# A nanobody against a rhodanese domain-containing protein from Moorella

The target, a rhodanese domain-containing protein from Moorella, has this sequence: MEPAKVMEILEQITSQRIYIEADELDELLQNGPCANMVILDIRNAEAFQAVRIRYSWNLPWDQIGVALKSIPQDKTLLLVCNTGQRASLIGSLLTLLGYRIAILHGGINEYIDLNGAFLERSPVRKLA

The starting binder is a nanobody of 112 residues: EVQLVESGGGLVQAGGSLRLSCVASGIILSKYQLAWYRQPPGNERDWVATIGFGITQYADSVKGRFTVSRDNAKNTLYLQMNSLEPEDTATYYCWDQYNAIWGQGTLVTVSS

This is the structural model for those sequences.
């Protein structure tokens, strides 16, 4: 990859990064799902099913390549992982592919710690 | 208005099969991620399977026995349940994850 292309890529990534705080997310979701945003949880299915943010979709990060053509490009993707670190990495790659990206600051862990209003939990399965 | 209507439940003997249907209106299923849940008698709703983005996911308890699929022309989601066991007895629900909308449910009873 040529150095000039690397610099162009770095400029794209830094110019489009947006972080959303837990209270801002709660405000955005007060009246249902936000029409201009898709909440995309990139954790594995087990983690998503145990606890998740209402209105979100689950697309494990290691399956994003399979699903790229199905991800809406006309909406902002709010990426959610445990801490926000993997979401920031994946978000940088998606930005290069033309997606508009936001990151949940502190991930779902911080959203849980701050008692986010739109948490959904699956009950613990009772053993037979 | 988004609506999900399940059907196909009934009484079946252990080892048998059933196919559940979920007809959607108000959304185009091919553009959404949807899930099946079930609620065993006296218990909370448990996740069963998810379909969307060209991906299917299954709870460990149903892998290899259940298959989720959809027919985009009919805007219908399916759950094919094979090798049914008494512990599969539950009300089965279709779930629109984006809109947070549940169907009314369809009862499956598996007798021993």
């Amino acid at each position: 990859m040529e150095p000039a292309k690397v610099m162009e890529i770095l400029e794209q990534i830094t110019s489009q990064r947006i972080y959303i705080e837990a209270d801002e997310l709660d405000e955005l979701l007060q009246n249902g799902p936000c029409a201009n945003m898709v909440i995309l949880d990139i954790r594995n299915a087990e983690a998503f099913q145990a606890v998740r943010i209402r209105y979100s979709w689950n697309l494990p990060w290691d399956q994003i390549g399979v699903a790229l053509k199905s991800i809406p490009q006309d909406k902002t993707l709010l990426l959610v992982c445990n801490t926000g670190q993997r979401a920031s990495l994946i978000g940088s790659l998606l930005t290069l592919l033309g997606y508009r990206i936001a990151i949940l600051h502190g991930g779902i862990n911080e959203y849980i710690d701050l008692n986010g209003a739109f948490l959904e939990r699956s009950p613990v399965r009772k053993l037979a | 208005e988004v609506q999900l209507v399940e059907s196909g439940g009934g009484l079946v003997q252990a080892g048998g099969s059933l196919r559940l249907s979920c007809v959607a209106s108000g959304i185009i299923l091919s553009k959404y991620q949807l899930a099946w849940y079930r609620q065993p008698p006296g218990n909370e709703r448990d996740w069963v399977a998810t379909i969307g983005f060209g991906i299917t996911q299954y709870a460990d308890s149903v892998k290899g026995r259940f298959t989720v699929s959809r027919d985009n022309a009919k805007n219908t989601l399916y759950l094919q349940m094979n090798s049914l066991e008494p512990e599969d007895t539950a009300t089965y629900y279709c779930w629109d994850q984006y809109n947070a909308i549940w169907g009314q449910g369809t009862l499956v009873t598996v007798s021993s």

Structures and outcomes here are computed, not measured, with each edit's effect inferred from a predicted complex. Numbering is sequential along each chain and follows no antibody scheme.

The site is arranged around target W57, which meets all three binding loops of the nanobody: Y32 and Q33 in CDR1, F53 in CDR2 and Y98 in CDR3. CDR2 also reaches a target helix bearing A67 and S70, while CDR3 lies against target loop residues P33, C34, R54 and Y55. The binder's framework contributes too, with Y37 hydrogen bonding to target Q49 and R52.

Each mutant is made from the best design so far, called the parent, and is compared with it.

## CDR1 and CDR2 around target W57

The first mutant combines K31F and T50E. Should these edits be adopted, the target is predicted to be held far more weakly. In the parent, binder K31 only grazes target W57, and binder T50 only grazes target Q49. The mutant cannot be placed reliably on the target, so its contacts are unknown. Either a bulky ring or a new negative charge could be hard to accommodate, and the pair does not tell us which.

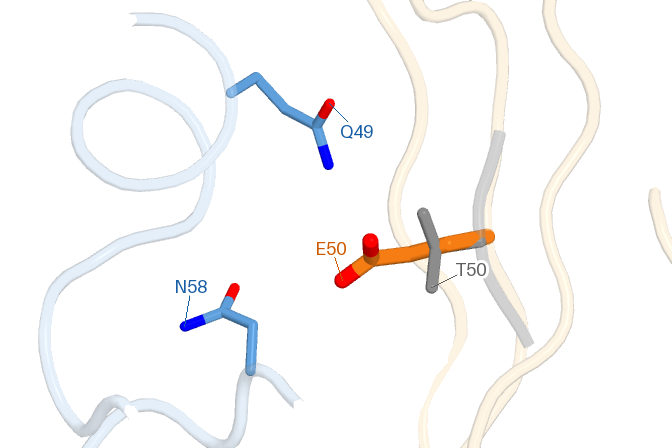
Binder edit T50E, laid onto the parent's pose near target Q49 and N58, with the old side chain gray, the new one orange and target residues blue. Dashes in these pictures mark polar contacts in a single prediction; the discussion ignores those that don't recur across predictions.

Next, Y32L in CDR1 reads as a loss for predicted binding. Both tyrosine and leucine rest against target W57, so no change of partner explains the result. A flat aromatic ring may fit the tryptophan better than a branched aliphatic side chain does. The parent keeps Y32.

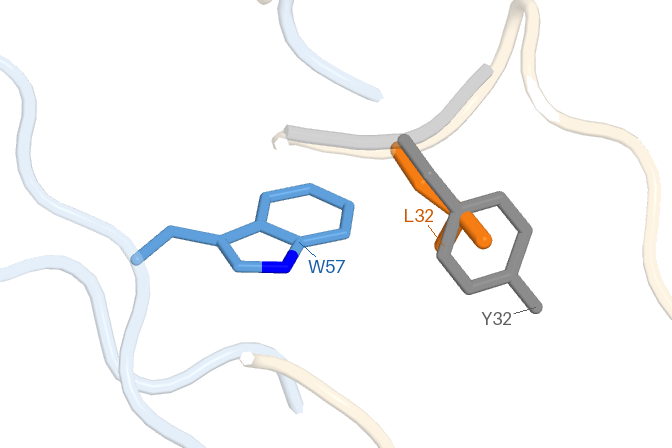
Binder edit Y32L beside target W57.

For the binder carrying I55T in CDR2, the modelled association is strongly disfavored relative to the parent. Isoleucine lies against target Q63, whereas the smaller, more polar threonine scarcely reaches it. A new contact between binder Q97 and target F48 does not compensate. Even a polar residue such as glutamine offers methylene groups for packing, which may be why isoleucine suits this spot.

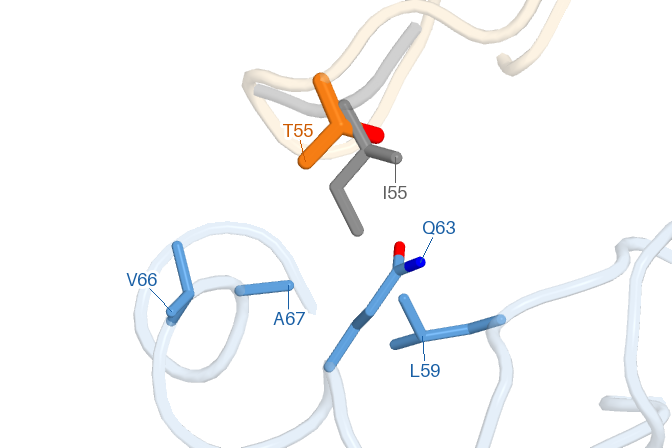
Binder edit I55T with target L59, Q63, V66 and A67.

Should F53Y be adopted in the same loop, the expected hold on the target is much weaker. Binder F53 sits among target W57, L59, A67 and S70, a largely nonpolar patch, and the tyrosine mutant has no dependable binding pose. The only addition is a hydroxyl, which suggests that the patch lacks room for it or cannot repay its loss of water. The starting design remains the parent.

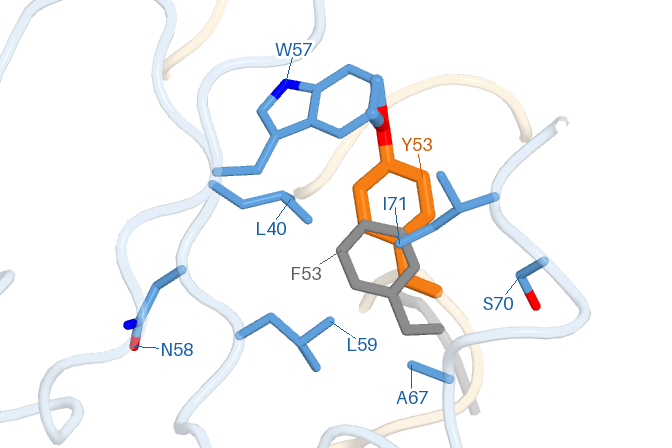
Binder edit F53Y among target L40, W57, L59, A67, S70 and I71.

## The polar edge and the nonpolar patch

The CDR3 edit A100Y amounts to a gain for predicted binding. Alanine touches target R54 and Y55. Tyrosine keeps these neighbors and extends to target E120, packing against it and forming a hydrogen bond. A ring with a polar tip plausibly suits this mixture of aromatic and charged residues.

Elsewhere, binder F53 picks up target L40, binder Q97 meets target Y55, and binder D60 is no longer close to the like charge of target E46, so the benefit may be spread across the interface. This mutant becomes the parent.

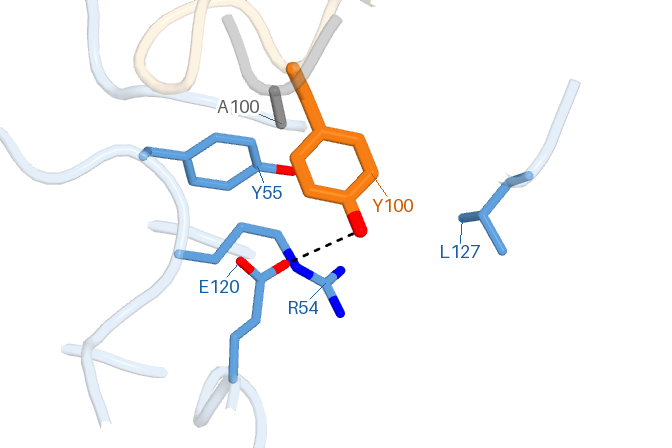
Binder edit A100Y with target R54, Y55, E120 and L127.

With F53I, the computed association is heavily disfavored relative to the new parent. Phenylalanine now contacts target L40, W57, L59, A67, S70 and I71, of which isoleucine retains only W57 and L59. Nearby, binder I55 shifts from target V66 to L59. Hydrophobic character alone seems insufficient, probably because the shorter, branched side chain cannot span the patch as the ring does.

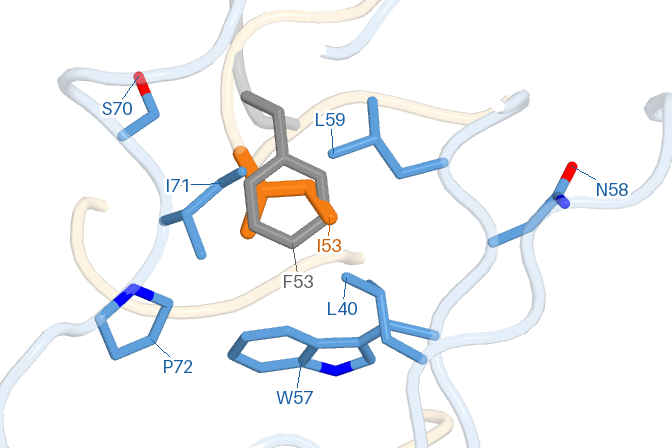
Binder edit F53I among target L40, W57, L59, S70 and I71.

If Y100W is adopted, the target is predicted to be held more weakly. Tryptophan still lies against target R54 and E120, but gives up the contact with Y55 and the hydrogen bond to E120. Binder Q97 gains a hydrogen bond to the backbone of target I53, without rescuing the mutant. The larger ring appears to fit this edge less well.

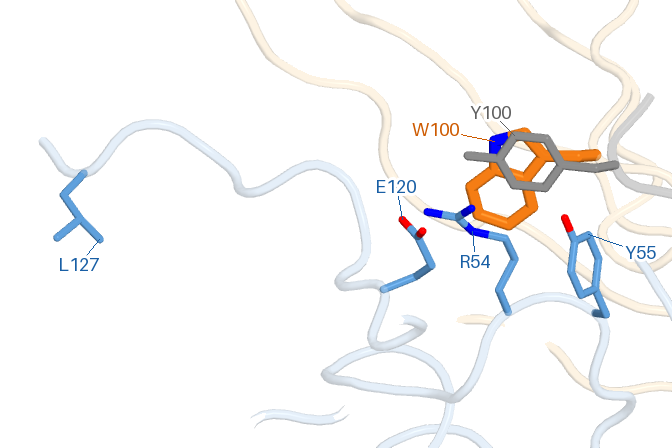
Binder edit Y100W with target R54, Y55, E120 and L127.

At the same position, Y100Q looks like a non-event for predicted binding. Glutamine touches target R54 and Y55 but not E120, and binder F53 draws away from target L40, L59 and A67. The hydrogen bond to E120 therefore seems dispensable, and its loss cannot by itself explain the tryptophan result. A side chain that is longer than alanine and still fits against target Y55 may be enough. The parent keeps Y100.

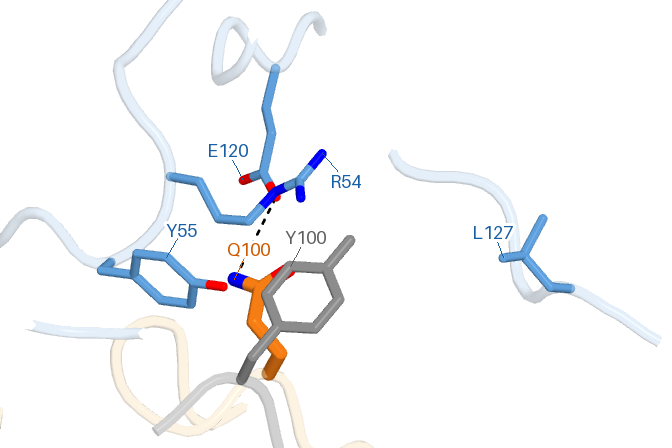
Binder edit Y100Q with target R54, Y55, E120 and L127.

## The target strand at W57 and N58

For the binder carrying both F53Y and Y98W, association is predicted to be far less favorable than for the parent. Binder Y53 keeps target W57, S70 and I71 and adds P72, but leaves L40, L59 and A67. Binder W98 lies against target P33, C34, V38 and W57, without the hydrogen bond that tyrosine makes to the C34 backbone. The earlier result for F53Y alone makes it a likely contributor, while the effect of Y98W remains unknown.

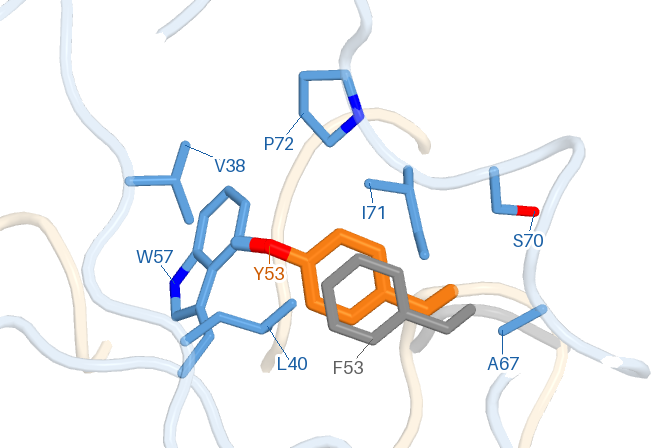
Binder edit F53Y with target V38, L40, W57, A67, S70, I71 and P72.

Should Q33L be adopted in CDR1, the modelled hold on the target is far weaker. Binder Q33 rests on target W57 and N58 and hydrogen bonds to the N58 backbone. With leucine, no trustworthy complex emerges. Leucine is similar in size but has no amide, so it may leave a backbone group of the target strand covered and without a partner.

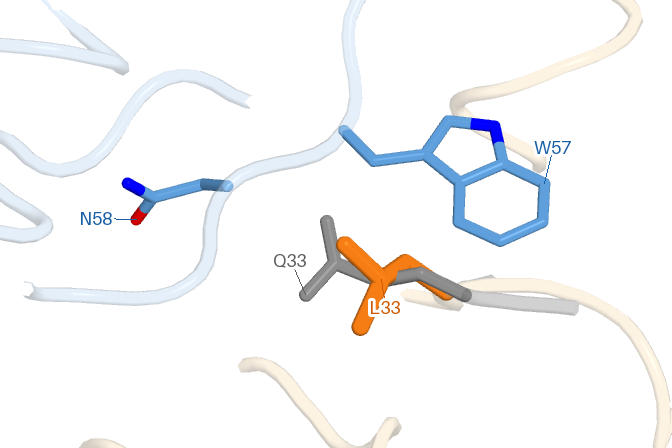
Binder edit Q33L beside target W57 and N58.

## The target helices at Q49 and S70

In CDR3, Q97Y counts as a gain for computed binding. Glutamine touches target Y55, whereas tyrosine lies against target F48 and R52 and hydrogen bonds to Q49. The likely advantage is that one side chain now serves both the aromatic and the polar part of this helix. The improvement comes even though binder F53 loses contact with target L40, L59 and A67. Q97Y joins A100Y in the parent.

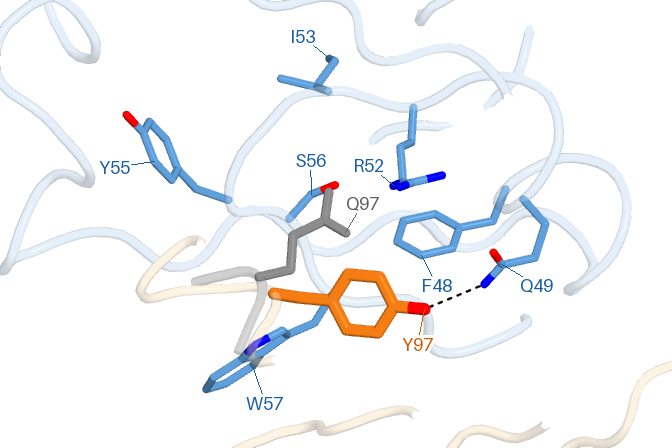
Binder edit Q97Y with target F48, Q49, R52 and Y55.

When this parent receives F53Y, the predicted association is strongly disfavored. Both rings contact target W57 and S70, so the local partners do not explain the difference. Binder Y32 and Y98, however, both lose their packing against target W57. The hydroxyl may disturb the way the loops sit together around the tryptophan.

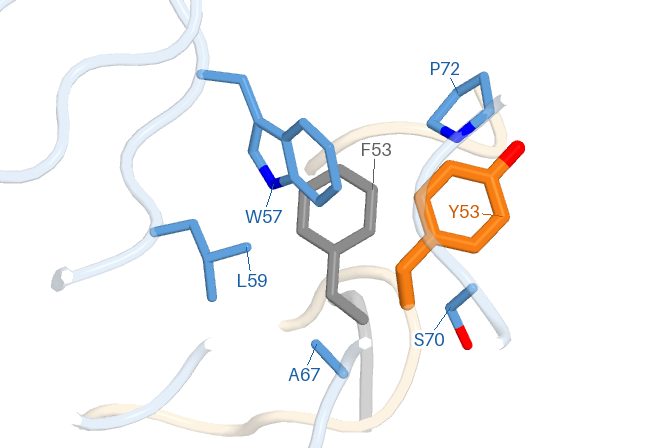
Binder edit F53Y with target W57, L59, A67, S70 and P72.

Should the neighboring edit G54T be adopted, the target is expected to be held much more weakly. Binder G54 only brushes target V66 and S70, and the mutant finds no well-defined placement. Glycine can approach a helix closely and adopt backbone angles that are difficult for threonine, and either property could matter here. A residue with little contact is not necessarily free to change.

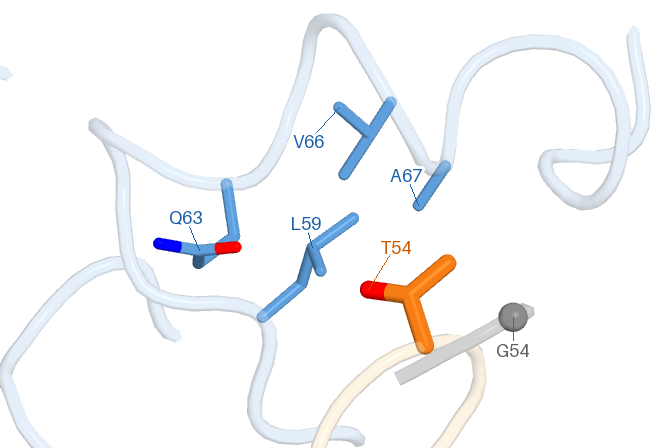
Binder edit G54T near target L59, Q63, V66 and A67.

## CDR3 at the P33 loop and CDR2 across the site

Taken together, the CDR3 edits W95I and Y98F are a gain for predicted binding. Neither residue at binder position 95 makes a lasting target contact. Binder F98 lies against target P33 and W57 just as Y98 does, and in this parent the tyrosine already lacks its hydrogen bond to target C34.

The visible changes occur elsewhere: binder F53 regains target L40, L59 and A67, while binder Y97 leaves target R52. The nanobody may be seated a little differently, but neither edit can be credited alone. Both are carried forward.

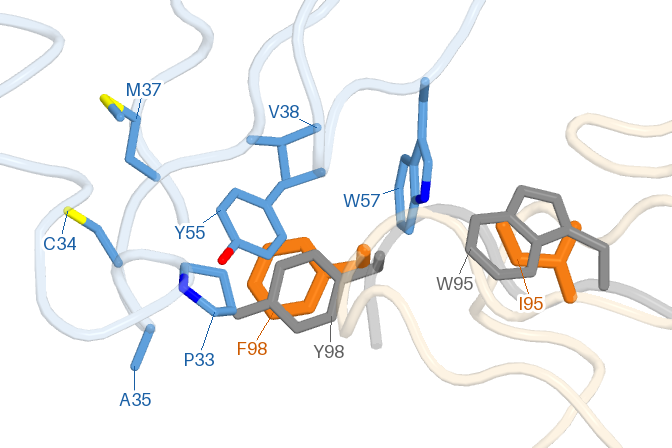
Binder edits Y98F and W95I, with target P33, C34, V38, Y55 and W57.

For the binder carrying F53H, modelled association falls far behind that of the parent. Histidine keeps target W57 and S70 and hydrogen bonds to the S70 backbone, but loses L40, L59, A67 and I71. Binder Q33 also loses its packing against target N58. A new hydrogen bond apparently cannot make up for placing a smaller, polar ring in nonpolar surroundings.

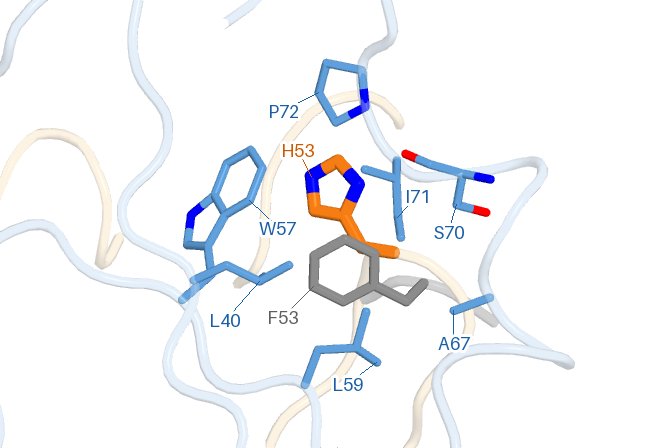
Binder edit F53H among target L40, W57, L59, A67, S70 and I71.

If F98P is adopted, the computed hold on the target is far weaker. Proline still touches target W57 but no longer reaches P33, and binder Q57 loses contact with target A45. Proline also restricts the backbone and removes its amide hydrogen, so a distorted CDR3 may matter as much as the missing contact.

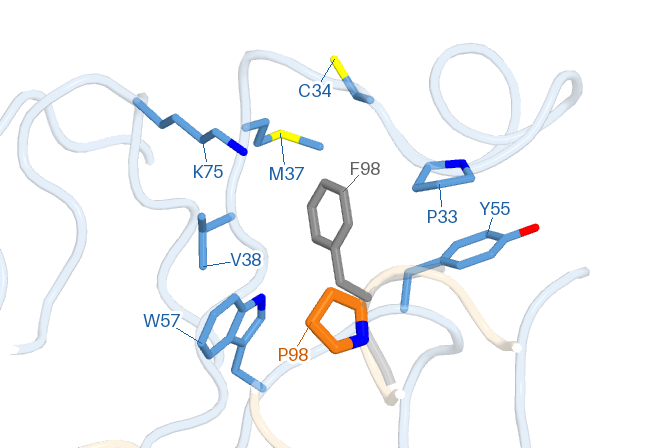
Binder edit F98P with target P33, C34, M37, V38 and W57.

At the same position, F98K appears to make no real difference to predicted binding. Lysine also gives up target P33, but stays against W57 and hydrogen bonds to the backbone of target C34 and M37. Its methylene groups can pack while its amino group serves the loop's carbonyls, which seems an even trade for the ring. The parent keeps F98.

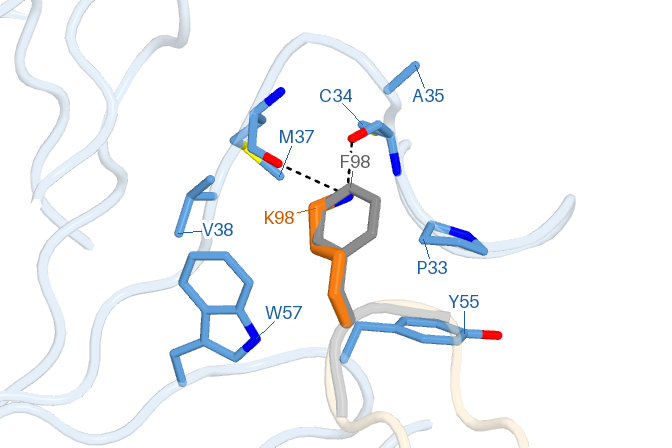
Binder edit F98K with target P33, C34, M37 and W57.

With I55D and F98Y together, the predicted association is greatly disfavored relative to the parent. There, binder I55 rests on target Q63 and binder F98 on target P33 and W57, whereas the mutant has no reliable pose to inspect. Aspartate is the likelier cause, since earlier parents accommodate Y98 and threonine at position 55 also fares badly. The edits are not separated here, however, so this remains an inference.

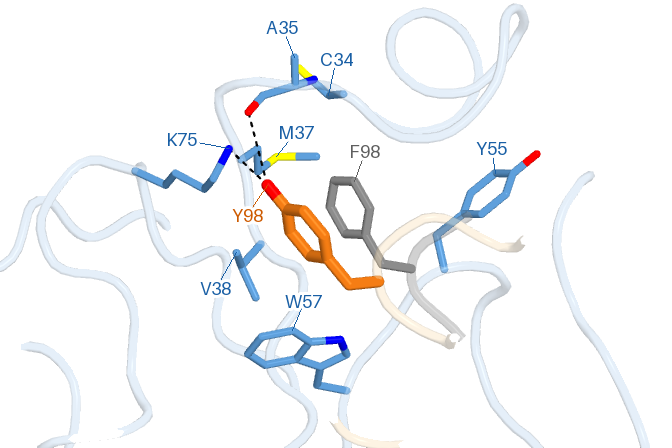
Binder edit F98Y with target C34, M37, V38, Y55 and W57.

## The interface as a whole

The best design carries W95I, Q97Y, Y98F and A100Y, all in CDR3. Its predicted binding is far better than that of the starting nanobody, and its interface is modelled with confidence.

Its sequence is: EVQLVESGGGLVQAGGSLRLSCVASGIILSKYQLAWYRQPPGNERDWVATIGFGITQYADSVKGRFTVSRDNAKNTLYLQMNSLEPEDTATYYCIDYFNYIWGQGTLVTVSS

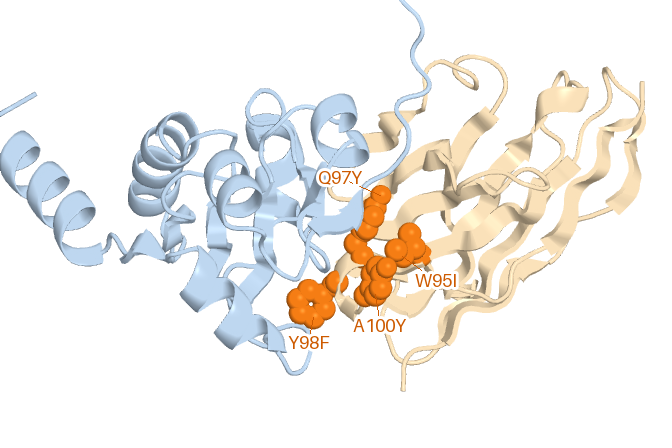
The final complex, with the target pale blue, the binder pale orange and the side chains that differ from the start as orange spheres.

The predictions favor a binder that surrounds target W57 with Y32, Q33, F53 and a compatible residue at position 98. Binder position 53 appears to need a flat, nonpolar ring, since tyrosine, isoleucine and histidine all fare far worse than phenylalanine. Beside it, the favored residues are glycine at 54 and nonpolar isoleucine at 55. In CDR1, the preference is for an aromatic ring at 32 and an amide at 33 that can bond to the target backbone.

CDR3 offers more latitude. The predictions favor tyrosine at binder position 97, against target F48 and Q49, and tyrosine or glutamine at 100, against target R54 and Y55. Binder position 98 accepts phenylalanine or lysine about equally, while isoleucine at 95 is supported only as part of a paired edit. The choices to avoid in the binder are leucine at 32 or 33, threonine at 54, small polar side chains at 55, proline at 98, tryptophan at 100 and any of the tested replacements for F53.